# Side-chain substitutions in a minibinder against a NarL/FixJ response regulator

The target was an actinomycete DNA-binding response regulator of the NarL/FixJ family, which combines receiver and helix-turn-helix domains.

Target sequence: MRITISVCSDDPLSGAGLGALLAAQEDFEVIGQSSSAGETVQKMRDTRPDVAVVSLSEIDIAAHREMATAAKVVTLADIGVELSPSDVLTLNARAVLTPSVTPGELIQTIRVVAAGDAVLIPLTVSRHIDSVMQNSSASRVGASITQLTERETDVLGLLARGLSNSEVADRLFISGSTVRSHVHHILQKLSVRSRAQAVAAAYELGLSSLAMEMR

Starting minibinder, 94 residues: MSEKERIVPIGPLKSKKYVYYIFALLEPVKNPKGAVEKAIKNLDKILKILGVDLEDEENRKNYEEIKKKIKELLKEYPGFKVRFIFFIEDLESQ

Backbone model:
Amino acid sequence: MRITISVCSDDPLSGAGLGALLAAQEDFEVIGQSSSAGETVQKMRDTRPDVAVVSLSEIDIAAHREMATAAKVVTLADIGVELSPSDVLTLNARAVLTPSVTPGELIQTIRVVAAGDAVLIPLTVSRHIDSVMQNSSASRVGASITQLTERETDVLGLLARGLSNSEVADRLFISGSTVRSHVHHILQKLSVRSRAQAVAAAYELGLSSLAMEMR
Amino acid sequence: MSEKERIVPIGPLKSKKYVYYIFALLEPVKNPKGAVEKAIKNLDKILKILGVDLEDEENRKNYEEIKKKIKELLKEYPGFKVRFIFFIEDLESQ
Repeated sequence: MRITISVCSDDPLSGAGLGALLAAQEDFEVIGQSSSAGETVQKMRDTRPDVAVVSLSEIDIAAHREMATAAKVVTLADIGVELSPSDVLTLNARAVLTPSVTPGELIQTIRVVAAGDAVLIPLTVSRHIDSVMQNSSASRVGASITQLTERETDVLGLLARGLSNSEVADRLFISGSTVRSHVHHILQKLSVRSRAQAVAAAYELGLSSLAMEMR
Repeated sequence: MSEKERIVPIGPLKSKKYVYYIFALLEPVKNPKGAVEKAIKNLDKILKILGVDLEDEENRKNYEEIKKKIKELLKEYPGFKVRFIFFIEDLESQ
């Protein structure tokens, strides 16, 4: 069975390129193409694609959520540019990828999303981790956060807002190697195994907001 | 039965390029028959698409633990099914 796809892009050349790329796949059928969220929603009522691939320079959350009621949405957006980290889960997207994603990665993501039982989200997000972590991990993480230095708290807060190490370095006027050292110490103090887990913990505890206030 | 969705961490798996932090999303369902088998079948399909190498020792160990957790969860929450949330970290990211 072919996966039916609608493409929504407000850049006509990128939209044509996406359409051609996806149509070349034997298991895909591109059944719609549009240039705005409103146009996409209207067309999707009639076409009911399995997947909508959305690449818009400005994202209207309400319109995106409406698209998500009619199709499984794969959104191409940089977090911290077109989308805030806090908005990602409210979009109801099934996947969020950087616009610089490779063709192969996009194609595989569409296949995963179309299978229906997965959501693929950049790690900078998750309000839903709260309900799982509150019983034990959030408590331990909360206690560990009092051990962070003021600079480590600043670094974690910026990472939780979706900044890369280089963007953190620029924002704080320190070297990239200094940021990596801070991240290493944050991981140790929070007893987590990855920067991704540290960011998830920061979201659960509201540390992006707390870090700003503690300055 | 609780009407709220529940999200439970079930472990990491990796491909050459990414680490996937995987969470089980428990949803109520009218017909839960075969929920364990369906969840594992769907997980296996997704992992194949994502290029997760189950011959890697760490991946194999974590995969067996994930299957065990799915079975335990659906025993504890009869009337539910499992969907997955994959939080993606690029291994080349800083």

The site centered on a target strand, V119 to P122, and the helix and loop preceding it. The binder's third strand paired with this strand, while its first helix lay against the target helix. All structures and outcomes described here were computed rather than measured. Each mutant was built from, and compared with, the running best.

## 1. Y18F

Y18F was computed to be unfavorable. Y18, on the binder's second strand, had no steady target contact. With its hydroxyl removed, the complex could not be modelled confidently, so the cause remained unclear.

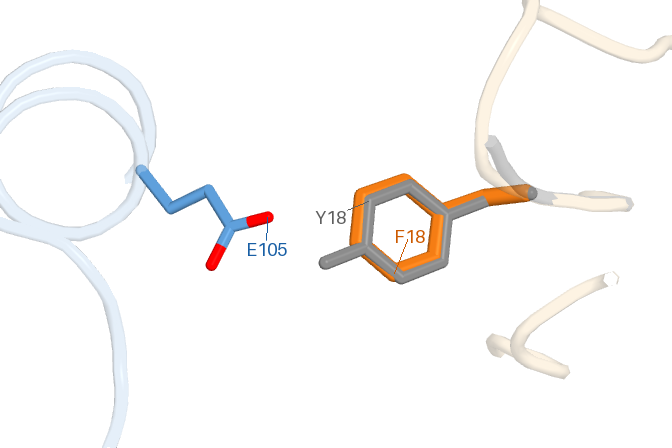
Y18F on the earlier pose near target E105, with the old side chain gray, the new one orange and target residues blue. These views use one predicted model apiece and draw its polar contacts as dashes; the text counts only contacts that most of the models share.

## 2. I7T

The computed effect of I7T was unfavorable. I7, on the binder's first strand, only grazed target V132. Threonine kept the branched shape but added polarity, and the mutant had no reliable pose from which to explain the result.

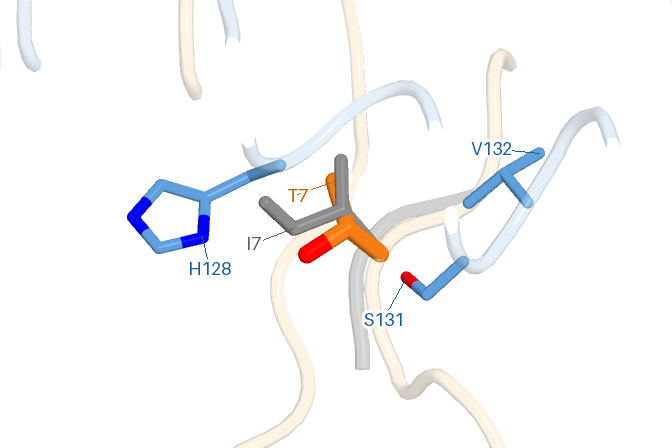
I7T on the earlier pose, with target H128, S131 and V132.

## 3. P9V

P9V was predicted to be unfavorable. This first-strand proline made no lasting target contact, and the mutant's placement was uncertain. The ring may have helped by restraining the binder's backbone.

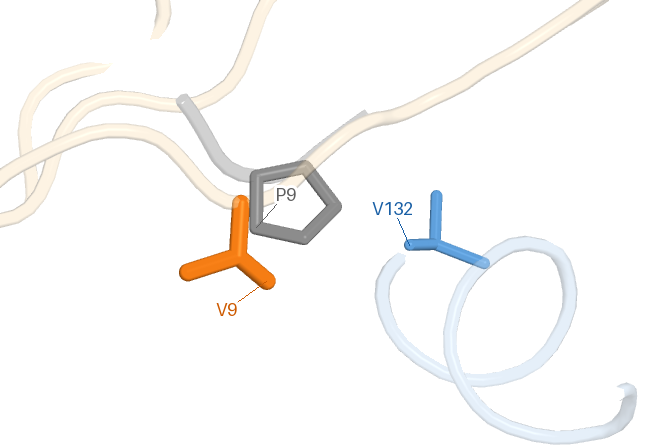
P9V on the earlier pose, with target V132.

## 4. F87M

For F87M, the calculation was unfavorable. F87, on the binder's third strand, had packed against target I121, L123 and I129. No dependable pose emerged, but flexible methionine may have covered this hydrophobic patch less well than a rigid ring.

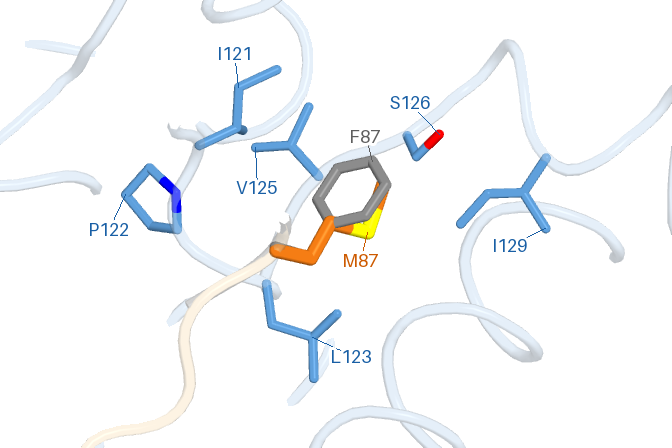
F87M on the earlier pose, with target I121, L123, I129 and neighbors.

## 5. Y21V/F86V

Together, Y21V/F86V were computed to be unfavorable. In the binder's sheet, Y21 had touched target L123, while F86 packed on A118 and L120 and made backbone hydrogen bonds with V119 and I121. Smaller valines plausibly offered less packing surface, but the pose was uncertain and their effects were inseparable.

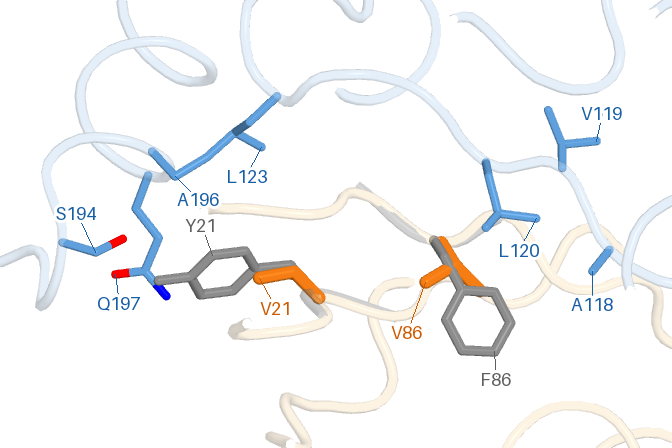
Y21V/F86V on the earlier pose, with target A118, L120, L123 and neighbors.

## 6. I46G

I46G was computed to be strongly unfavorable. I46 had projected from the binder's first helix onto target V112 and A118. The mutant could not be placed with confidence. Glycine removed the side chain that filled this space and probably also destabilized the helix.

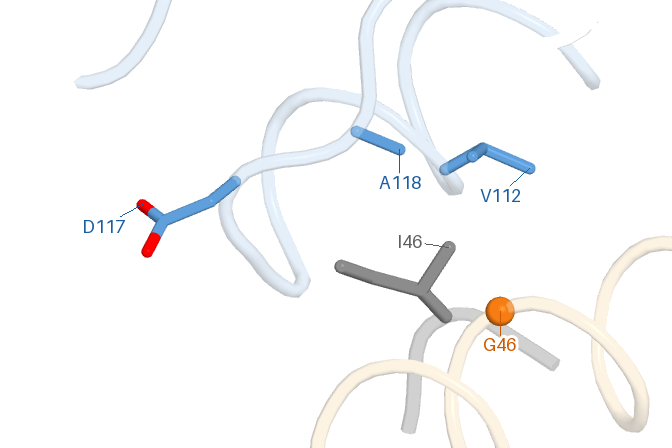
I46G with target V112, D117 and A118.

## 7. Q94L

At the binder's C terminus, Q94L gave an unfavorable prediction. The glutamine had no persistent target contact and the leucine mutant had no trustworthy pose, leaving the outcome unexplained.

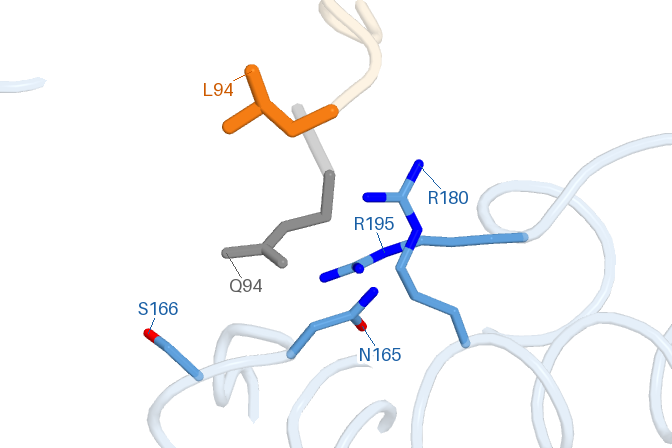
Q94L on the earlier pose, with target N165, S166, R180 and R195.

## 8. Y18K

Y18K was computed to be favorable and became the running best. Where tyrosine had found no steady partner, lysine formed a salt bridge with target E105. The pose shifted: binder N42 and I46 gained packing on G116, N42 now hydrogen-bonded to the backbone of D117, and binder I49 left Q108. Charge complementarity, which neither tyrosine nor phenylalanine offered, was the likely benefit.

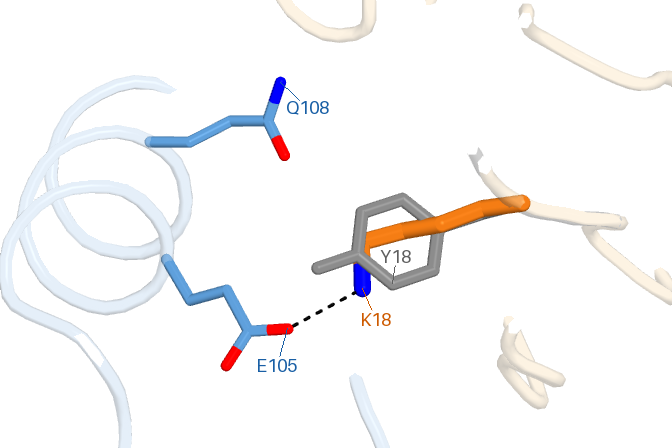
Y18K with target E105 and Q108, the old binder laid onto the new pose.

## 9. K4E/F84L

The prediction for K4E/F84L was favorable, and both substitutions were carried forward. Binder loop residue 4 had no steady contact before or after, and L84 kept the third strand's backbone hydrogen bonds with target D117 and V119. In a shifted pose, binder R6 hydrogen-bonded to the G162 backbone, packed on S164 and formed a salt bridge with E167, while binder I46 lost G116. The gain could not be assigned to either substitution alone.

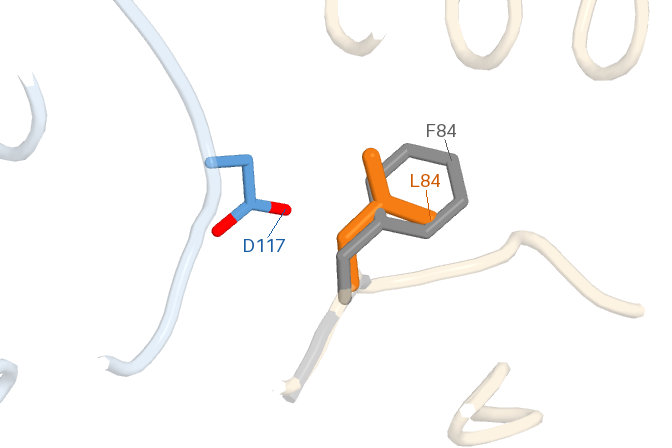
F84L with target D117, the old binder laid onto the new pose.

## 10. I88T

I88T proved unfavorable in the calculation. Threonine retained the third strand's backbone hydrogen bonds with target I121 and L123 but lost isoleucine's packing on L120. Binder F87 also lost contact with target Y203. Strand pairing evidently needed support from a nonpolar side chain.

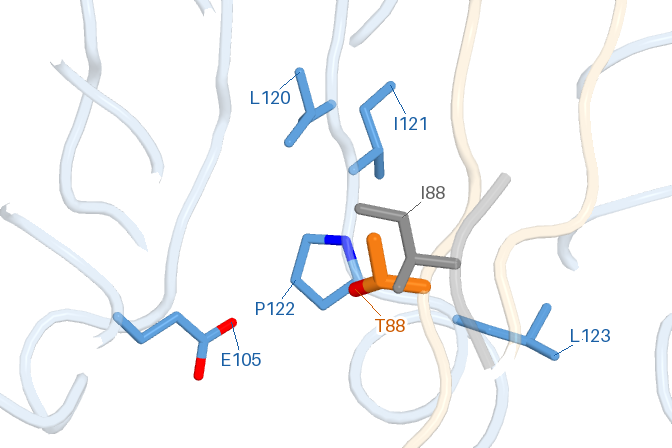
I88T with target L120 to L123 and E105.

## 11. L50H

A strongly unfavorable result was computed for L50H. On the binder's first helix, leucine had packed against target Q108 and V112, whereas histidine kept only V112. Binder N42 lost its hydrogen bond and packing with D117, although binder Y21 gained A211. The polar ring probably fitted poorly between the helices.

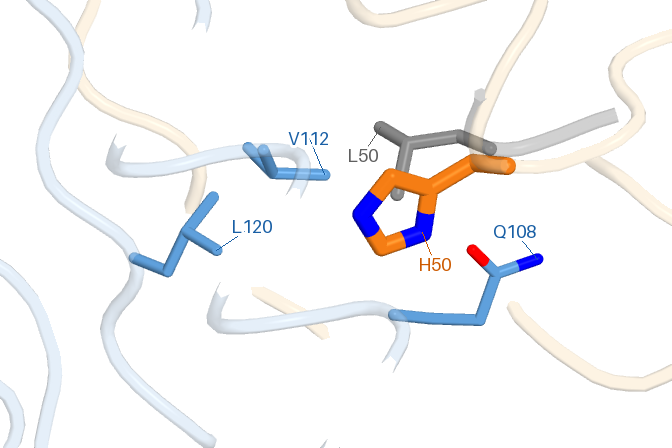
L50H with target Q108, V112 and L120.

## 12. E3Q/F87W

E3Q/F87W was predicted to be unfavorable. Binder loop residue E3 had brushed target N165 and R180, and glutamine made no steady contact. W87 retained packing on target I121, L123 and A200 but lost Y203, and binder N42 stopped packing on D117. Tryptophan may have been too bulky, though E3Q could also have been responsible.

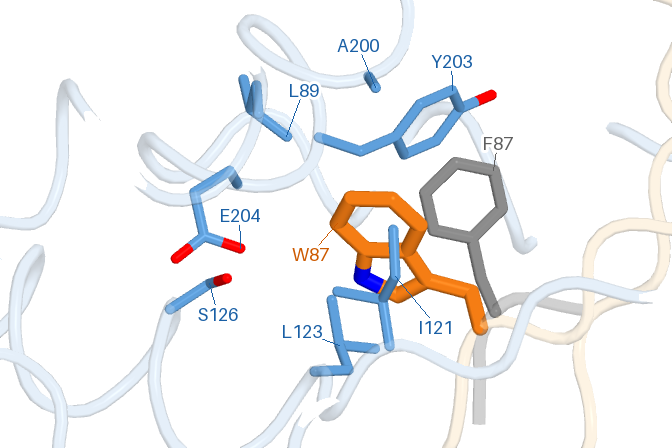
F87W with target I121, L123, A200, Y203 and neighbors.

## 13. I88E

I88E was computed to be markedly unfavorable. Glutamate preserved the backbone hydrogen bonds and the packing on target L120, and even added P122, so lost contacts were not the explanation. The likely cost was removing water from a charge in a hydrophobic setting, consistent with the milder penalty for uncharged threonine.

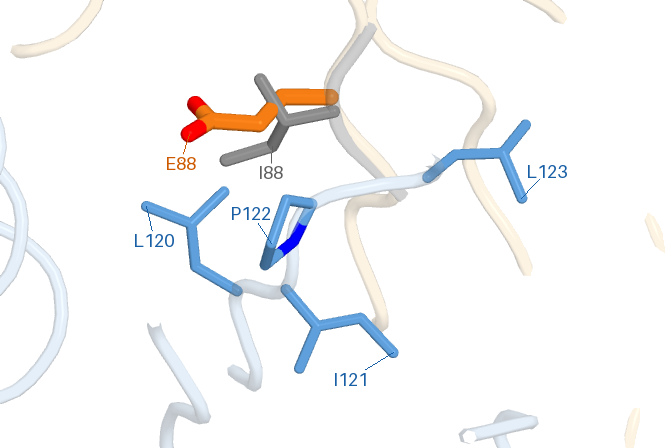
I88E with target L120 to L123, the old binder laid onto the new pose.

## 14. F87Y

F87Y was computed to be roughly neutral and was not retained. Tyrosine kept target I121 and L123, exchanged A200 and Y203 for P85 and A196, and hydrogen-bonded to the L83 backbone. As the pose moved, binder P9 reached V199, F23 reached A196 and K45 bonded to the A115 backbone, but binder R6 lost G162, S164 and E167. Gains and losses apparently balanced.

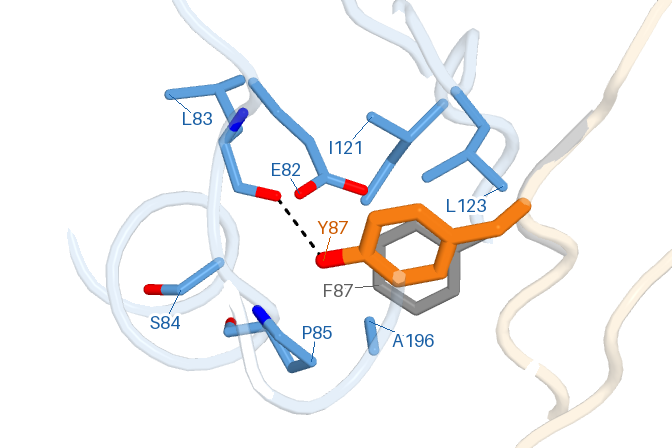
F87Y with target L83, P85, I121, L123, A196 and neighbors, the old binder laid onto the new pose.

## 15. E89D

E89D made little computed difference, and the running best stood. The shorter third-strand side chain still packed on target L123 but lost the salt bridge with R127, suggesting that this ion pair contributed little.

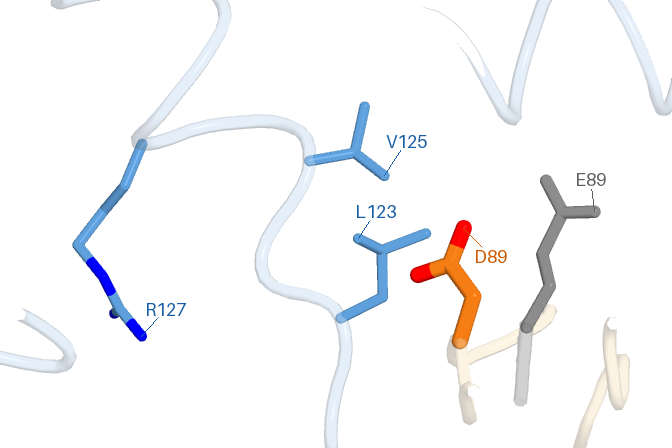
E89D with target L123, V125 and R127.

## 16. L84P

L84P was computed to be favorable and became the running best. Proline, lacking an amide hydrogen, gave up the backbone bond with target D117 but kept that with V119 and gained packing on A118. The pose shifted, bringing binder P9 onto A160 and V199 and binder F23 onto V199, while binder R6 lost G162, S164 and E167. The new nonpolar packing probably outweighed these losses.

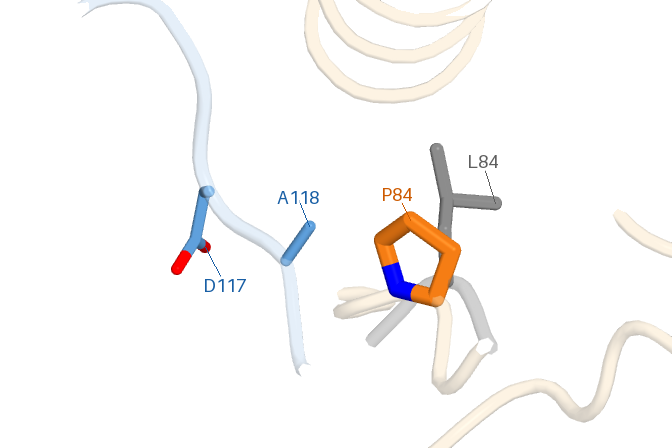
L84P with target D117 and A118.

## 17. P9V

In this background, P9V was computed to be unfavorable. Binder P9 had come to rest on target A160, G162 and V199, whereas valine made no steady contact. In the altered pose, binder I85 gained I121 and binder Y21 lost Y203. Since valine had also been unfavorable when P9 lacked steady contacts, backbone shape may have mattered alongside packing.

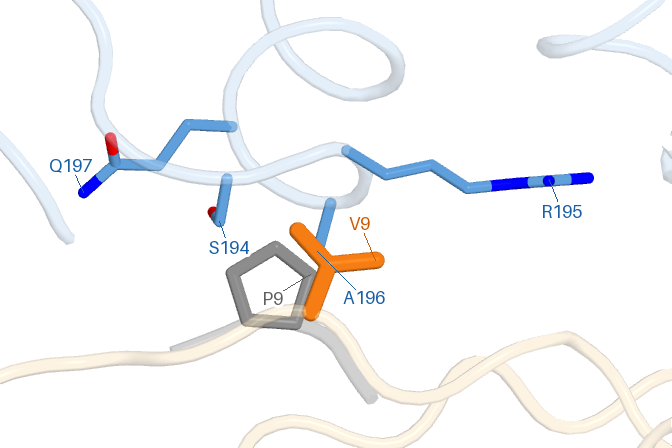
P9V with target S194 to Q197, the old binder laid onto the new pose.

## 18. P84F

Restoring phenylalanine through P84F was unfavorable by calculation. The backbone bond with target D117 returned, but packing on A118 disappeared. The binder shifted, its E5 engaging R195 and its R6 bonding to the G162 backbone, while P9 left A160, G162 and V199. Like leucine, phenylalanine seemed to support a less favorable placement than proline did.

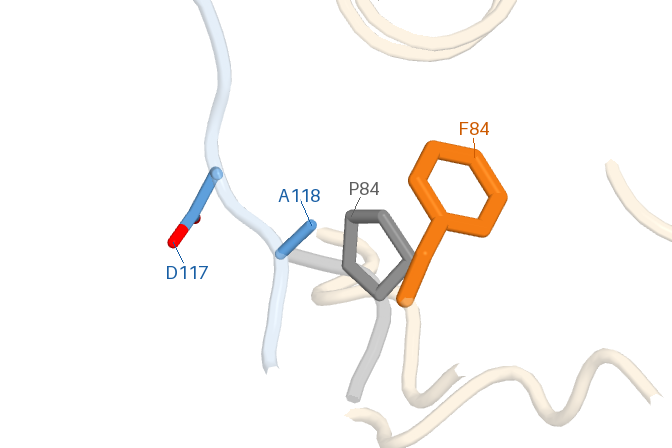
P84F with target D117 and A118.

## What the target favors

The best design overall was mutant 16, which carried K4E/Y18K/F84P relative to the start. It was computed to be far more favorable than the starting design, with a confidently predicted interface.

Final sequence: MSEEERIVPIGPLKSKKKVYYIFALLEPVKNPKGAVEKAIKNLDKILKILGVDLEDEENRKNYEEIKKKIKELLKEYPGFKVRPIFFIEDLESQ

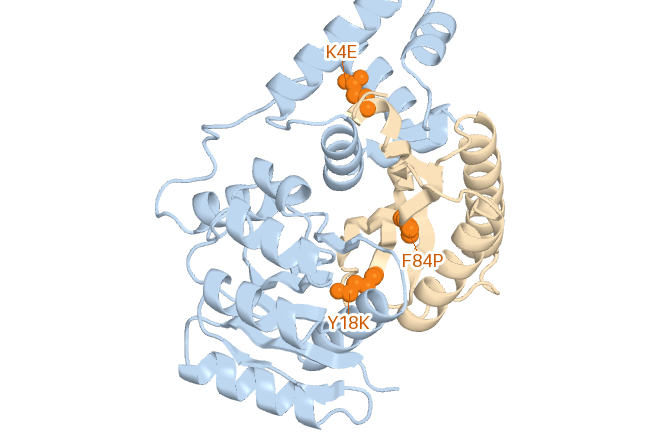
The final complex, with the target pale blue, the binder pale orange and side chains differing from the start as orange spheres.

The predictions favored a binder strand paired with target V119, I121 and L123 and reinforced by hydrophobic side chains. On that strand, proline at 84 packed on A118, F86 covered A118 and L120, phenylalanine or tyrosine at 87 lay on I121 and L123, and isoleucine at 88 met L120. The binder helix was best served by aliphatic I46 and L50 against target V112. Around this core, the models favored binder K18 opposite target E105 and binder P9 against A160 and V199. Binder E4 touched target R195 in the final model, but its contribution was never isolated.

The predictions argued most strongly against glycine at binder position 46, histidine at 50 and glutamate at 88, and also against threonine at 88, methionine at 87 and valine at 9. Preserving nonpolar packing generally appeared to matter more than preserving every hydrogen bond or salt bridge.